The target is the bacterial DNA-invertase Hin.

Target sequence: MSKIGYIRVSTNDQNSDLQKNALIGINCEQIFEDKLSGKTTNRPGLKRALRQLKKGDTLVVWKLDRLGRSVKHLVDLVSNLNERGIHFQSLTDSIDTSTAMGRFFFHVMSALAEMEGISNGRFCA

Starting minibinder sequence: NEDEREAEEEIRRIKQRKAREATEIYKRYVQAVKDGESEKVAAERAERENAVILESAHNEVSEVRRRYREKQAAKAQ

Modelled complex:
Amino acid sequence: MSKIGYIRVSTNDQNSDLQKNALIGINCEQIFEDKLSGKTTNRPGLKRALRQLKKGDTLVVWKLDRLGRSVKHLVDLVSNLNERGIHFQSLTDSIDTSTAMGRFFFHVMSALAEMEGISNGRFCA
Amino acid sequence: NEDEREAEEEIRRIKQRKAREATEIYKRYVQAVKDGESEKVAAERAERENAVILESAHNEVSEVRRRYREKQAAKAQ
């Protein structure tokens, strides 16, 4: 059972050491990093972290907004981790999917993500 | 088309704002239990608060969709 950390920094985020120190403090075995703007979906550090994770491991991030910019992306990621038997934890949010209330939180997030946008109705018309 | 893109972006911002509000509700729940409140009581409160968040998100998203449809209908004249 291992904790794998992930951090993401933008050009305006000067607290990368704070994130790293927090993850080291909870005994993350490895910490993967992306230094990109929040507009790209290409996250090679996150992809490497996901490849390292195995059943029973925990993916740990500093804050939810470091992981992705859309509710749908976050929900899809956490759902995939759950299917693989991998736990998710966000330190500053106190979120932990190994608890019942942590799982309930992601049910709320899923409901938000499922609300219909515009383009589906346009293609049907 | 630009109206569609603007409406989709507005919906995305609504969802993100409501997700942040849901996160704050969750953090208050965790803190309340740490402060000695019954977990059952704190969870029931968080559930009620999240129901309000979801209802308001639905209403705001529905309004964006309604405004978009009105703009398209006006252009079809």

All structures and binding outcomes described here are computational estimates, and none has been measured.

The first step, A43L, is predicted to leave binding about the same. On the binder's second helix, Ala43 only grazes the target's Met101, and the longer leucine settles against it. Elsewhere, binder Arg65 loses a hydrogen bond to the target backbone. The starting design remains the template, the best design so far and the basis for each new variant.

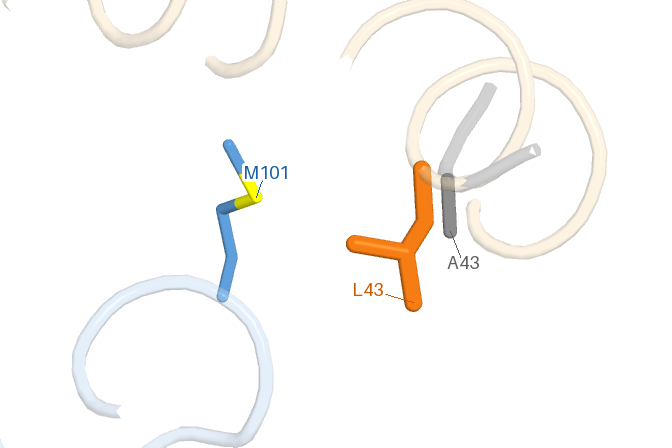
A43L beside target Met101, with the old side chain in gray, the new one in orange and the target in blue. Here and below, any dashes link polar atoms that lie close in one sampled model; some don't hold up in repeat predictions, and the text doesn't count them.

Step 2, E8L/Q16N/A22S/V61N, is predicted to weaken binding. On the binder's first helix, Glu8 hydrogen-bonds to target Ile118 and Ser119, which a leucine side chain cannot do, and Leu8 rests on target Phe123 instead. Binder Asn16 also drops a backbone hydrogen bond, while Ser22 stays peripheral and Asn61 meets target Met115. The lost polar contacts may matter, but no single substitution can be blamed.

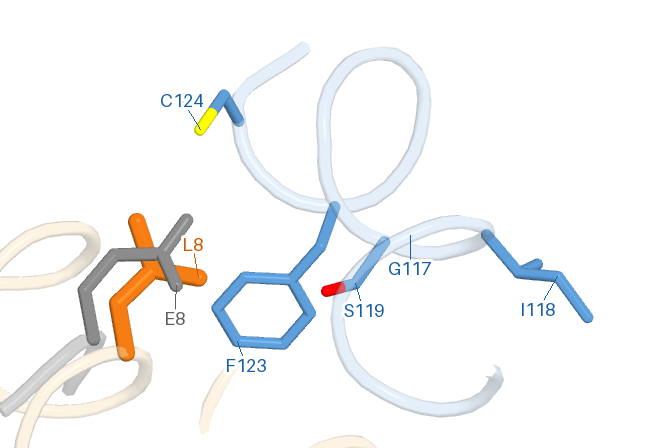
E8L with target Gly117, Ile118, Ser119 and Phe123.

Step 3 makes K15G alone, and predicted binding weakens. Binder Lys15 lays its long side chain against target Leu112 and Met115 and donates hydrogen bonds to the backbone of Ala113 and Met115, where a target helix ends. Exposed carbonyls at a helix end suit a positive charge. Glycine gives up these interactions and may also loosen the binder's own helix.

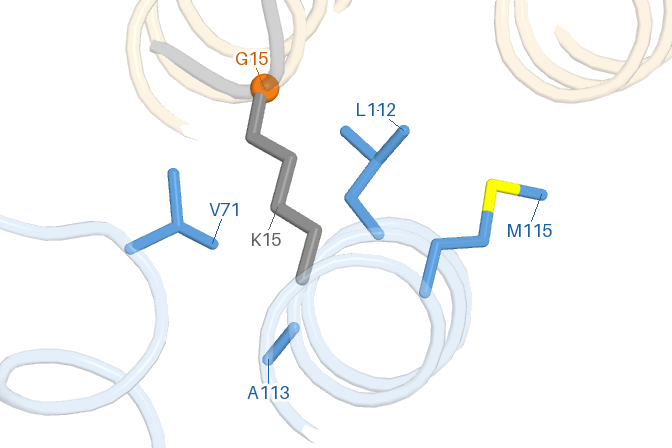
K15G with target Val71, Leu112, Ala113 and Met115.

A57I, in step 4, is predicted to weaken binding greatly. The small Ala57 on the binder's second helix sits against target Met115. The variant cannot be placed reliably on the target, so its contacts are unknown, but a bulky, branched side chain plausibly does not fit where a methyl group does.

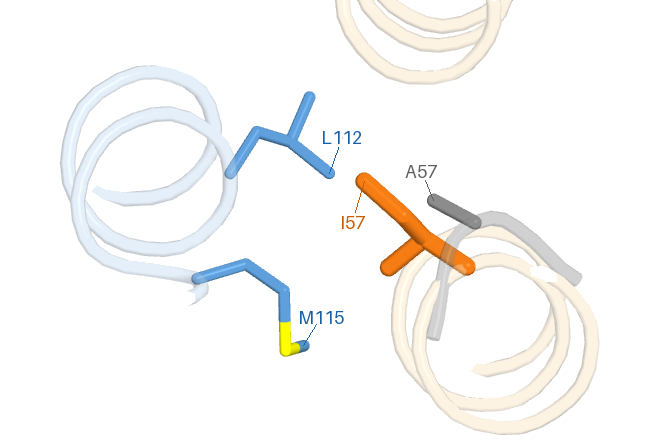
A57I near target Leu112 and Met115.

With N50G in step 5, the prediction is weaker binding. Binder Asn50 leans on Phe104 and Val108, a turn apart on a target helix, whereas glycine keeps no lasting contact. Even a polar side chain can cover hydrophobic surface, and losing that cover, perhaps along with some helix stability, is the likely cost.

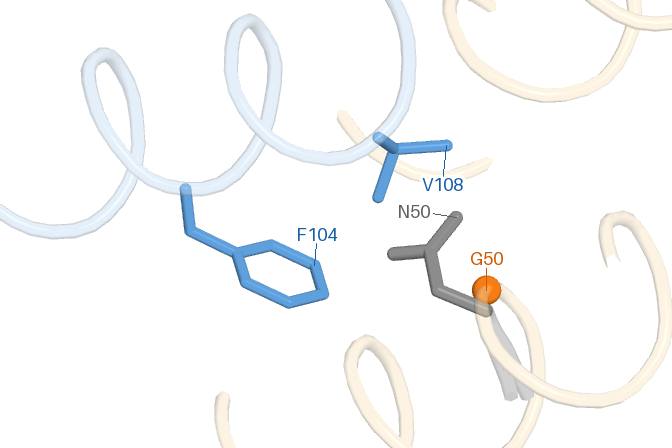
N50G facing target Phe104 and Val108.

Step 6 combines Q16R/A19Q/Y26K/R65E and is predicted to weaken binding sharply. No dependable complex emerges. In the template, binder Tyr26 lies among target Ile95, Met101 and Phe105, an unfriendly setting for a charged lysine, and binder Arg65 pairs with target Glu116, which a glutamate should repel. Either could contribute, as could the other substitutions.

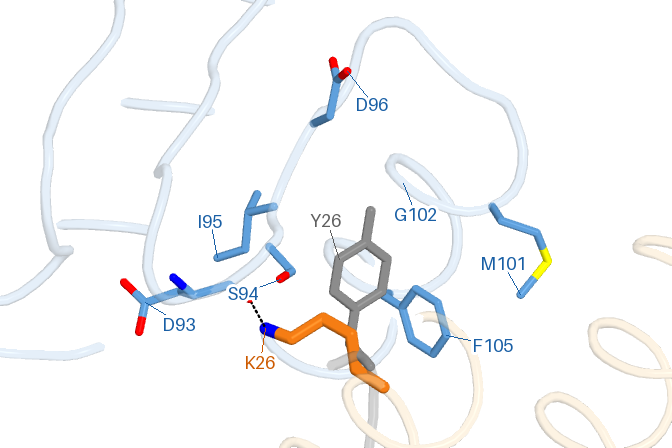
Y26K among target Ser94, Ile95, Met101 and Phe105.

Step 7 takes Q16N by itself, with little change in predicted binding. Binder Gln16 hydrogen-bonds to the backbone of target Arg69, while asparagine, one carbon shorter, only skims that region. The bond appears dispensable, so its loss alone is unlikely to explain step 2.

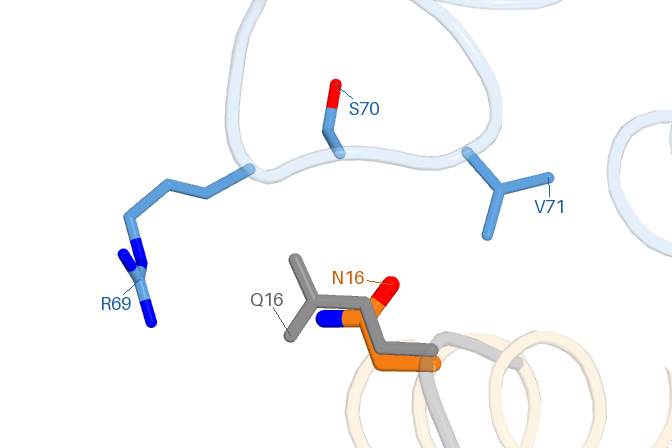
Q16N beside target Arg69, Ser70 and Val71.

For K15Y/A19L/E47M/H58Y, step 8, much weaker binding is predicted. The variant has no trustworthy placement. It removes the binder's Lys15, already implicated by step 3, enlarges the side chains facing target Met109 and Met115, and replaces the glutamate lying on target Phe104. Crowding may compound the loss of the lysine.

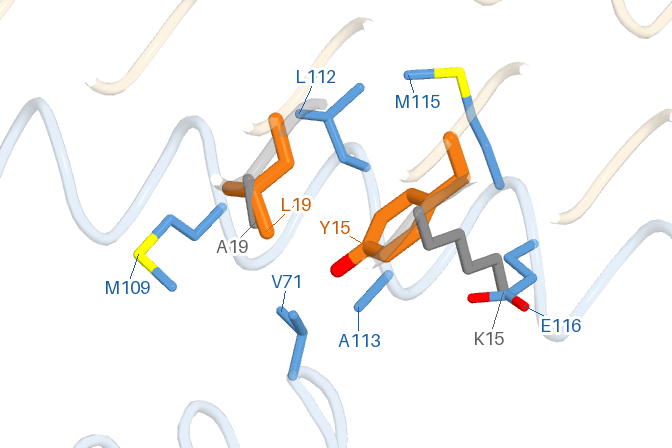
K15Y and A19L with target Met109, Leu112, Ala113 and Met115.

Step 9, E4M/E8D/A57M/R65L, is also predicted to weaken binding severely. Its bound arrangement is uncertain, but methionine and leucine cannot keep the salt bridges from binder Glu4 to target Arg122 and from binder Arg65 to target Glu116. Binder position 57 grows too, echoing step 4, although these effects cannot be separated here.

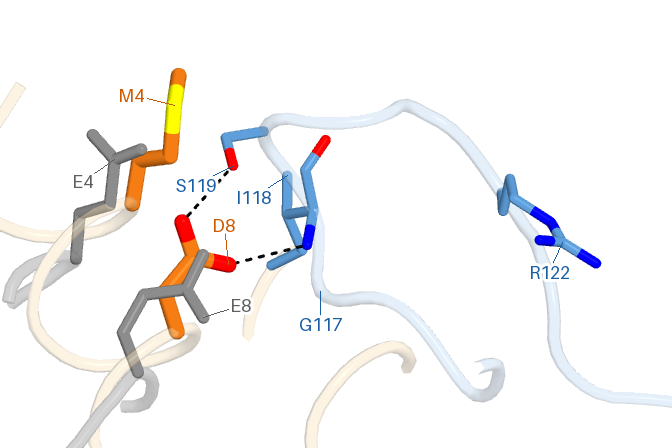
E8D and E4M with target Gly117, Ile118, Ser119 and Arg122.

E4D in step 10 leaves predicted binding essentially unchanged. Near the binder's N terminus, Glu4 rests on target Ile118 and Ser119 and pairs with Arg122. The shorter aspartate loses the salt bridge and most of the contact, which suggests that this edge of the interface contributes little.

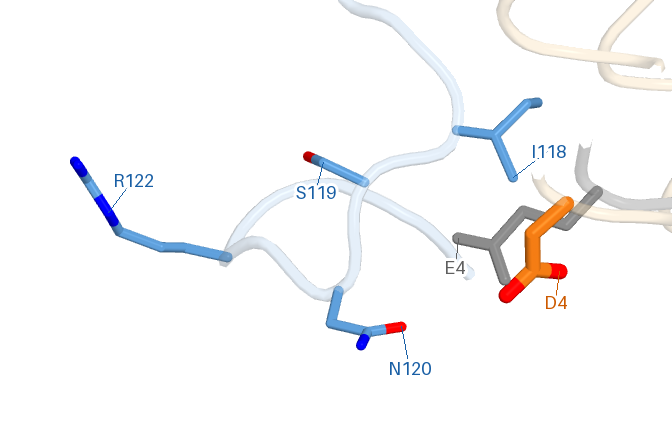
E4D near target Ile118, Ser119, Asn120 and Arg122.

Step 11 introduces K18R/Y29F/L54V/R65I, and predicted binding holds level. Binder Arg18 and Phe29 preserve contacts with target Leu112 and Met101. Binder Val54 withdraws from the target helix, and Ile65 touches target Glu116 and Ile118 without a salt bridge. New contacts may compensate, including a salt bridge from the binder's own Arg69 to target Glu116.

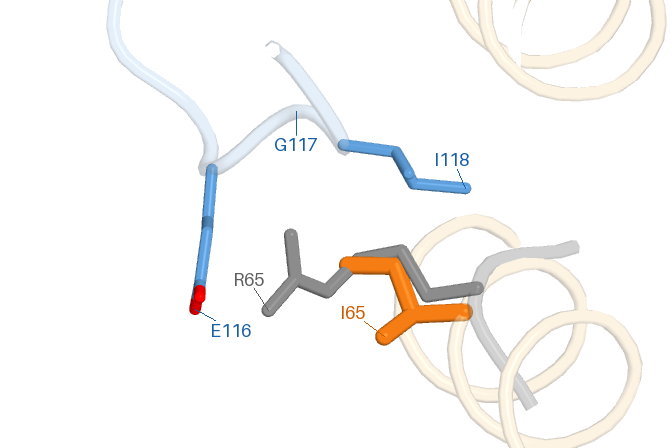
R65I with target Glu116, Gly117 and Ile118.

In step 12, I11Y/Q16Y/A22W/Y26L is predicted to weaken binding by a wide margin. Large aromatic rings arrive along the binder's first helix, including a tryptophan where Ala22 lies near target Phe105 and Val108. They may overfill the interface, but without a reliable structure neither their role nor that of binder Leu26 can be judged.

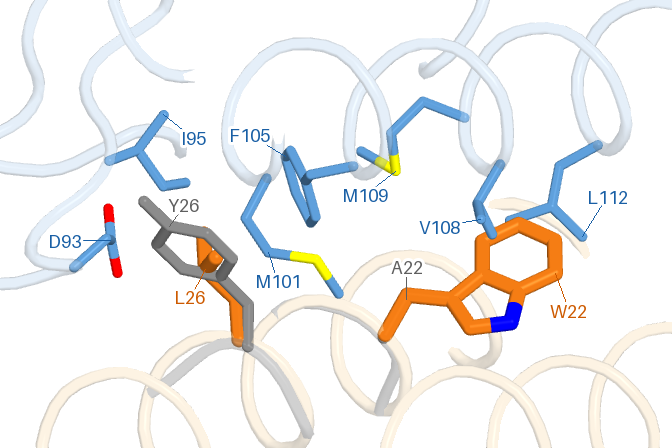
Y26L and A22W, overlaid on the template's pose, with target Ile95, Met101, Phe105 and Val108.

Step 13, Y26M, is predicted to strengthen binding. Methionine gives up the tyrosine's hydrogen bond to the backbone of target Ser94 but stays against Ile95, Met101 and Phe105, and binder Ala43 now meets Met101 as well. A flexible, nonpolar side chain may let both binder helices settle around this hydrophobic patch. The variant becomes the template.

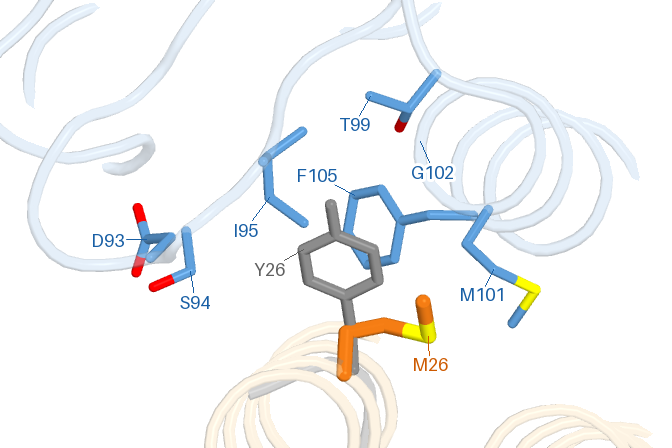
Y26M among target Ser94, Ile95, Met101 and Phe105.

E8S, step 14, makes no appreciable difference to predicted binding. Serine is too short to reproduce binder Glu8's contact with target Gly117 and its hydrogen bond to the Ile118 backbone. This template seems able to spare them, a reason for caution in attributing step 2 to their loss. The template keeps Glu8.

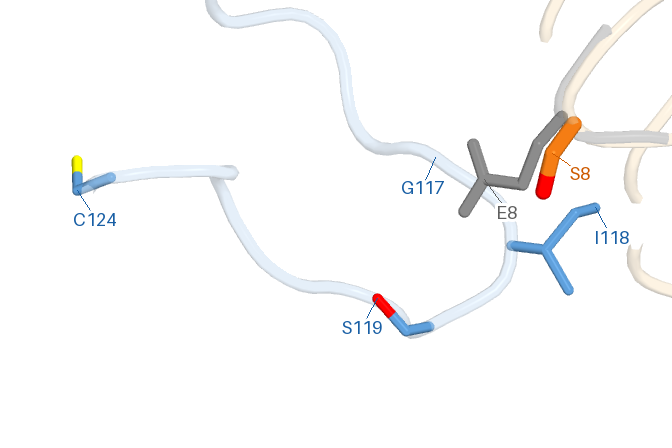
E8S beside target Gly117, Ile118 and Ser119.

Step 15 brings E8D/A19L/K27Y/R65P, and predicted binding weakens steeply. Binder Asp8 still hydrogen-bonds to the target loop and Leu19 gains hydrophobic neighbors, but Tyr27 loosens the contact with target Asp93. Binder Pro65 loses the salt bridge to target Glu116. Since step 11 tolerates isoleucine there, proline's tendency to disrupt helices is a more plausible concern, though it is not tested alone.

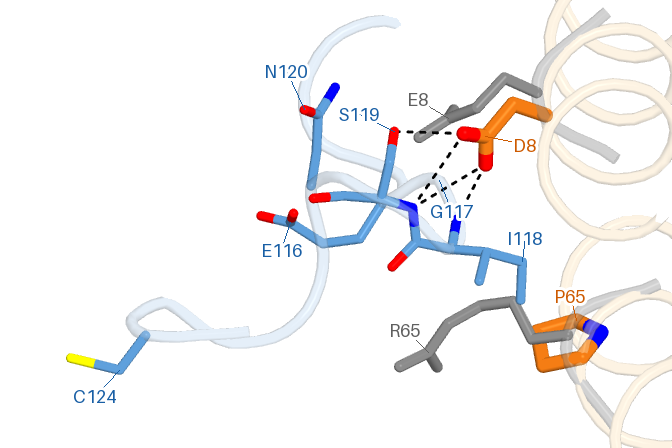
E8D and R65P with target Glu116, Gly117, Ile118 and Ser119.

Binding is predicted to stay much the same with R65K, step 16. The binder's lysine keeps contact with target Ile118 and hydrogen-bonds to the backbone of Glu116 instead of Gly117. Arginine's salt bridge disappears at no evident cost, and the template is unchanged.

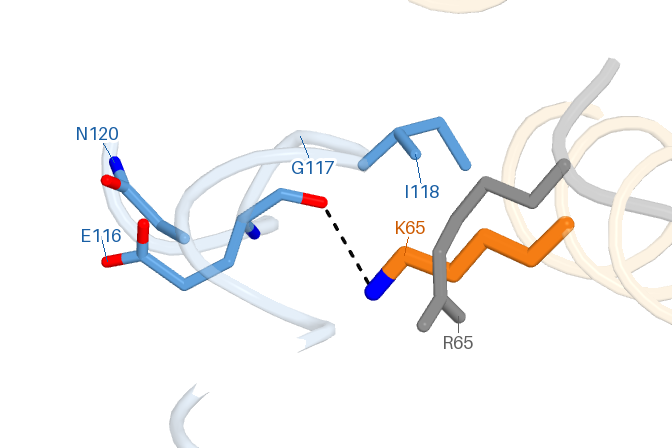
R65K with target Glu116, Gly117, Ile118 and Asn120.

Step 17, Y68W, has a neutral predicted effect. Late in the binder's second helix, tyrosine and tryptophan both lie against target Ile118. The larger ring finds no additional partner, so either seems adequate, and Tyr68 stays.

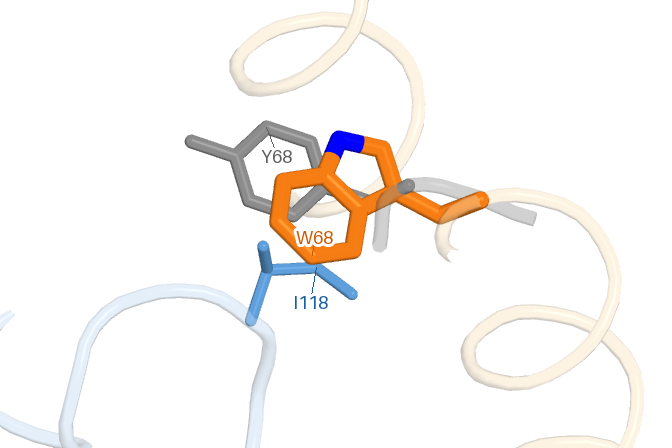
Y68W next to target Ile118.

Together, Q16N/M26H/V30A/R65K in step 18 are predicted to strengthen binding. Binder His26 restores the hydrogen bond to the backbone of target Ser94 while touching Ile95 and Met101. Binder Lys65 now forms both a salt bridge and a backbone hydrogen bond with target Glu116, and binder Asn16 and Ala30 recede from the interface. Q16N and R65K are each neutral alone, making histidine's mix of ring packing and polarity an attractive explanation, but V30A or a joint effect could be responsible. All four substitutions enter the template.

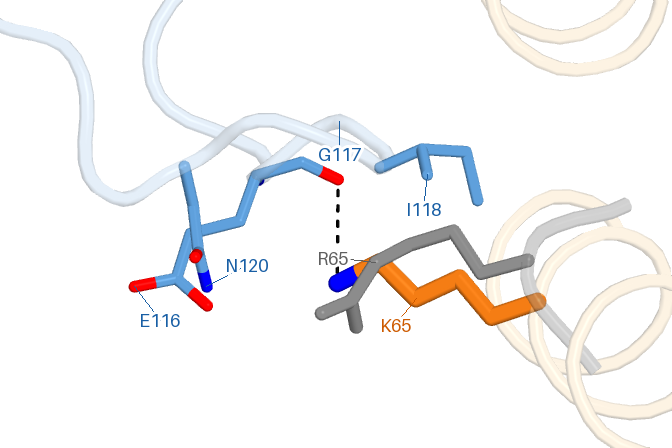
R65K alongside target Glu116, Gly117 and Ile118.

Step 19, E8L/K18N/E39S/A43F, is predicted to weaken binding substantially. Binder Leu8 loses the hydrogen bonds to target Ile118 and Ser119, and binder Ala7, Ile11 and Lys65 shed contacts with the same loop. Binder Asn18 still meets target Leu112, while Ser39 makes no stable contact. The binder's new Phe43 spreads over target Ala100, Met101 and Phe104, so added packing at one end may fail to offset, or may even promote, loosening at the other. None of these substitutions is kept.

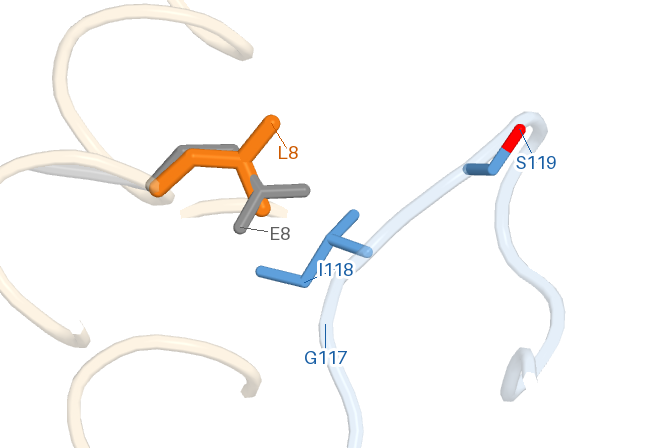
E8L facing target Gly117, Ile118 and Ser119.

The best design overall comes from step 18. It differs from the start by Q16N/Y26H/V30A/R65K and is predicted to bind far more strongly.

Final sequence: NEDEREAEEEIRRIKNRKAREATEIHKRYAQAVKDGESEKVAAERAERENAVILESAHNEVSEVKRRYREKQAAKAQ

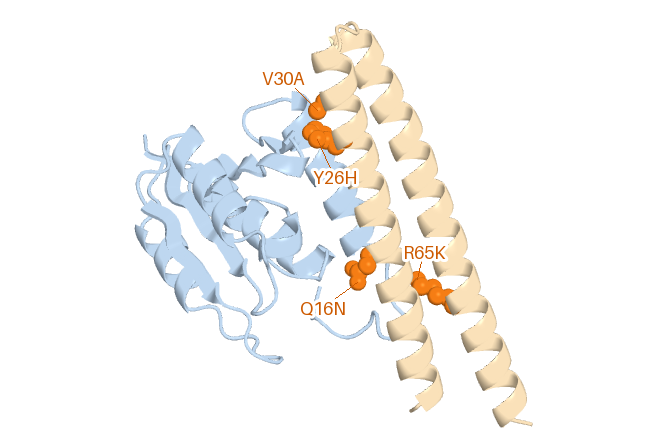
The final complex, with the target in pale blue, the binder in pale orange and side chains that differ from the start as orange spheres.

Against this target, the predictions favor a binder that covers the hydrophobic stretch from Met101 to Met115 and offers hydrogen bonds to the backbone at either end. The clearest binder preferences are Lys15, long and positive at the end of the target helix, Asn50 rather than glycine over target Phe104 and Val108, and a small Ala57 against target Met115. At binder position 26, they favor a side chain that fits against target Ile95 and Met101: methionine over tyrosine, or histidine with its accompanying substitutions.

The target loop around Ile118 is held by binder Ala7, Glu8, Ile11, Lys65 and Tyr68, with some latitude: serine serves at 8, arginine or lysine at 65, and tryptophan at 68. The predictions argue against glycine at binder positions 15 and 50 and against added bulk at 57. Less certainly, because they appear only in combinations, leucine at 8, lysine at 26, proline or glutamate at 65, and several new aromatic rings along the first helix are also disfavored.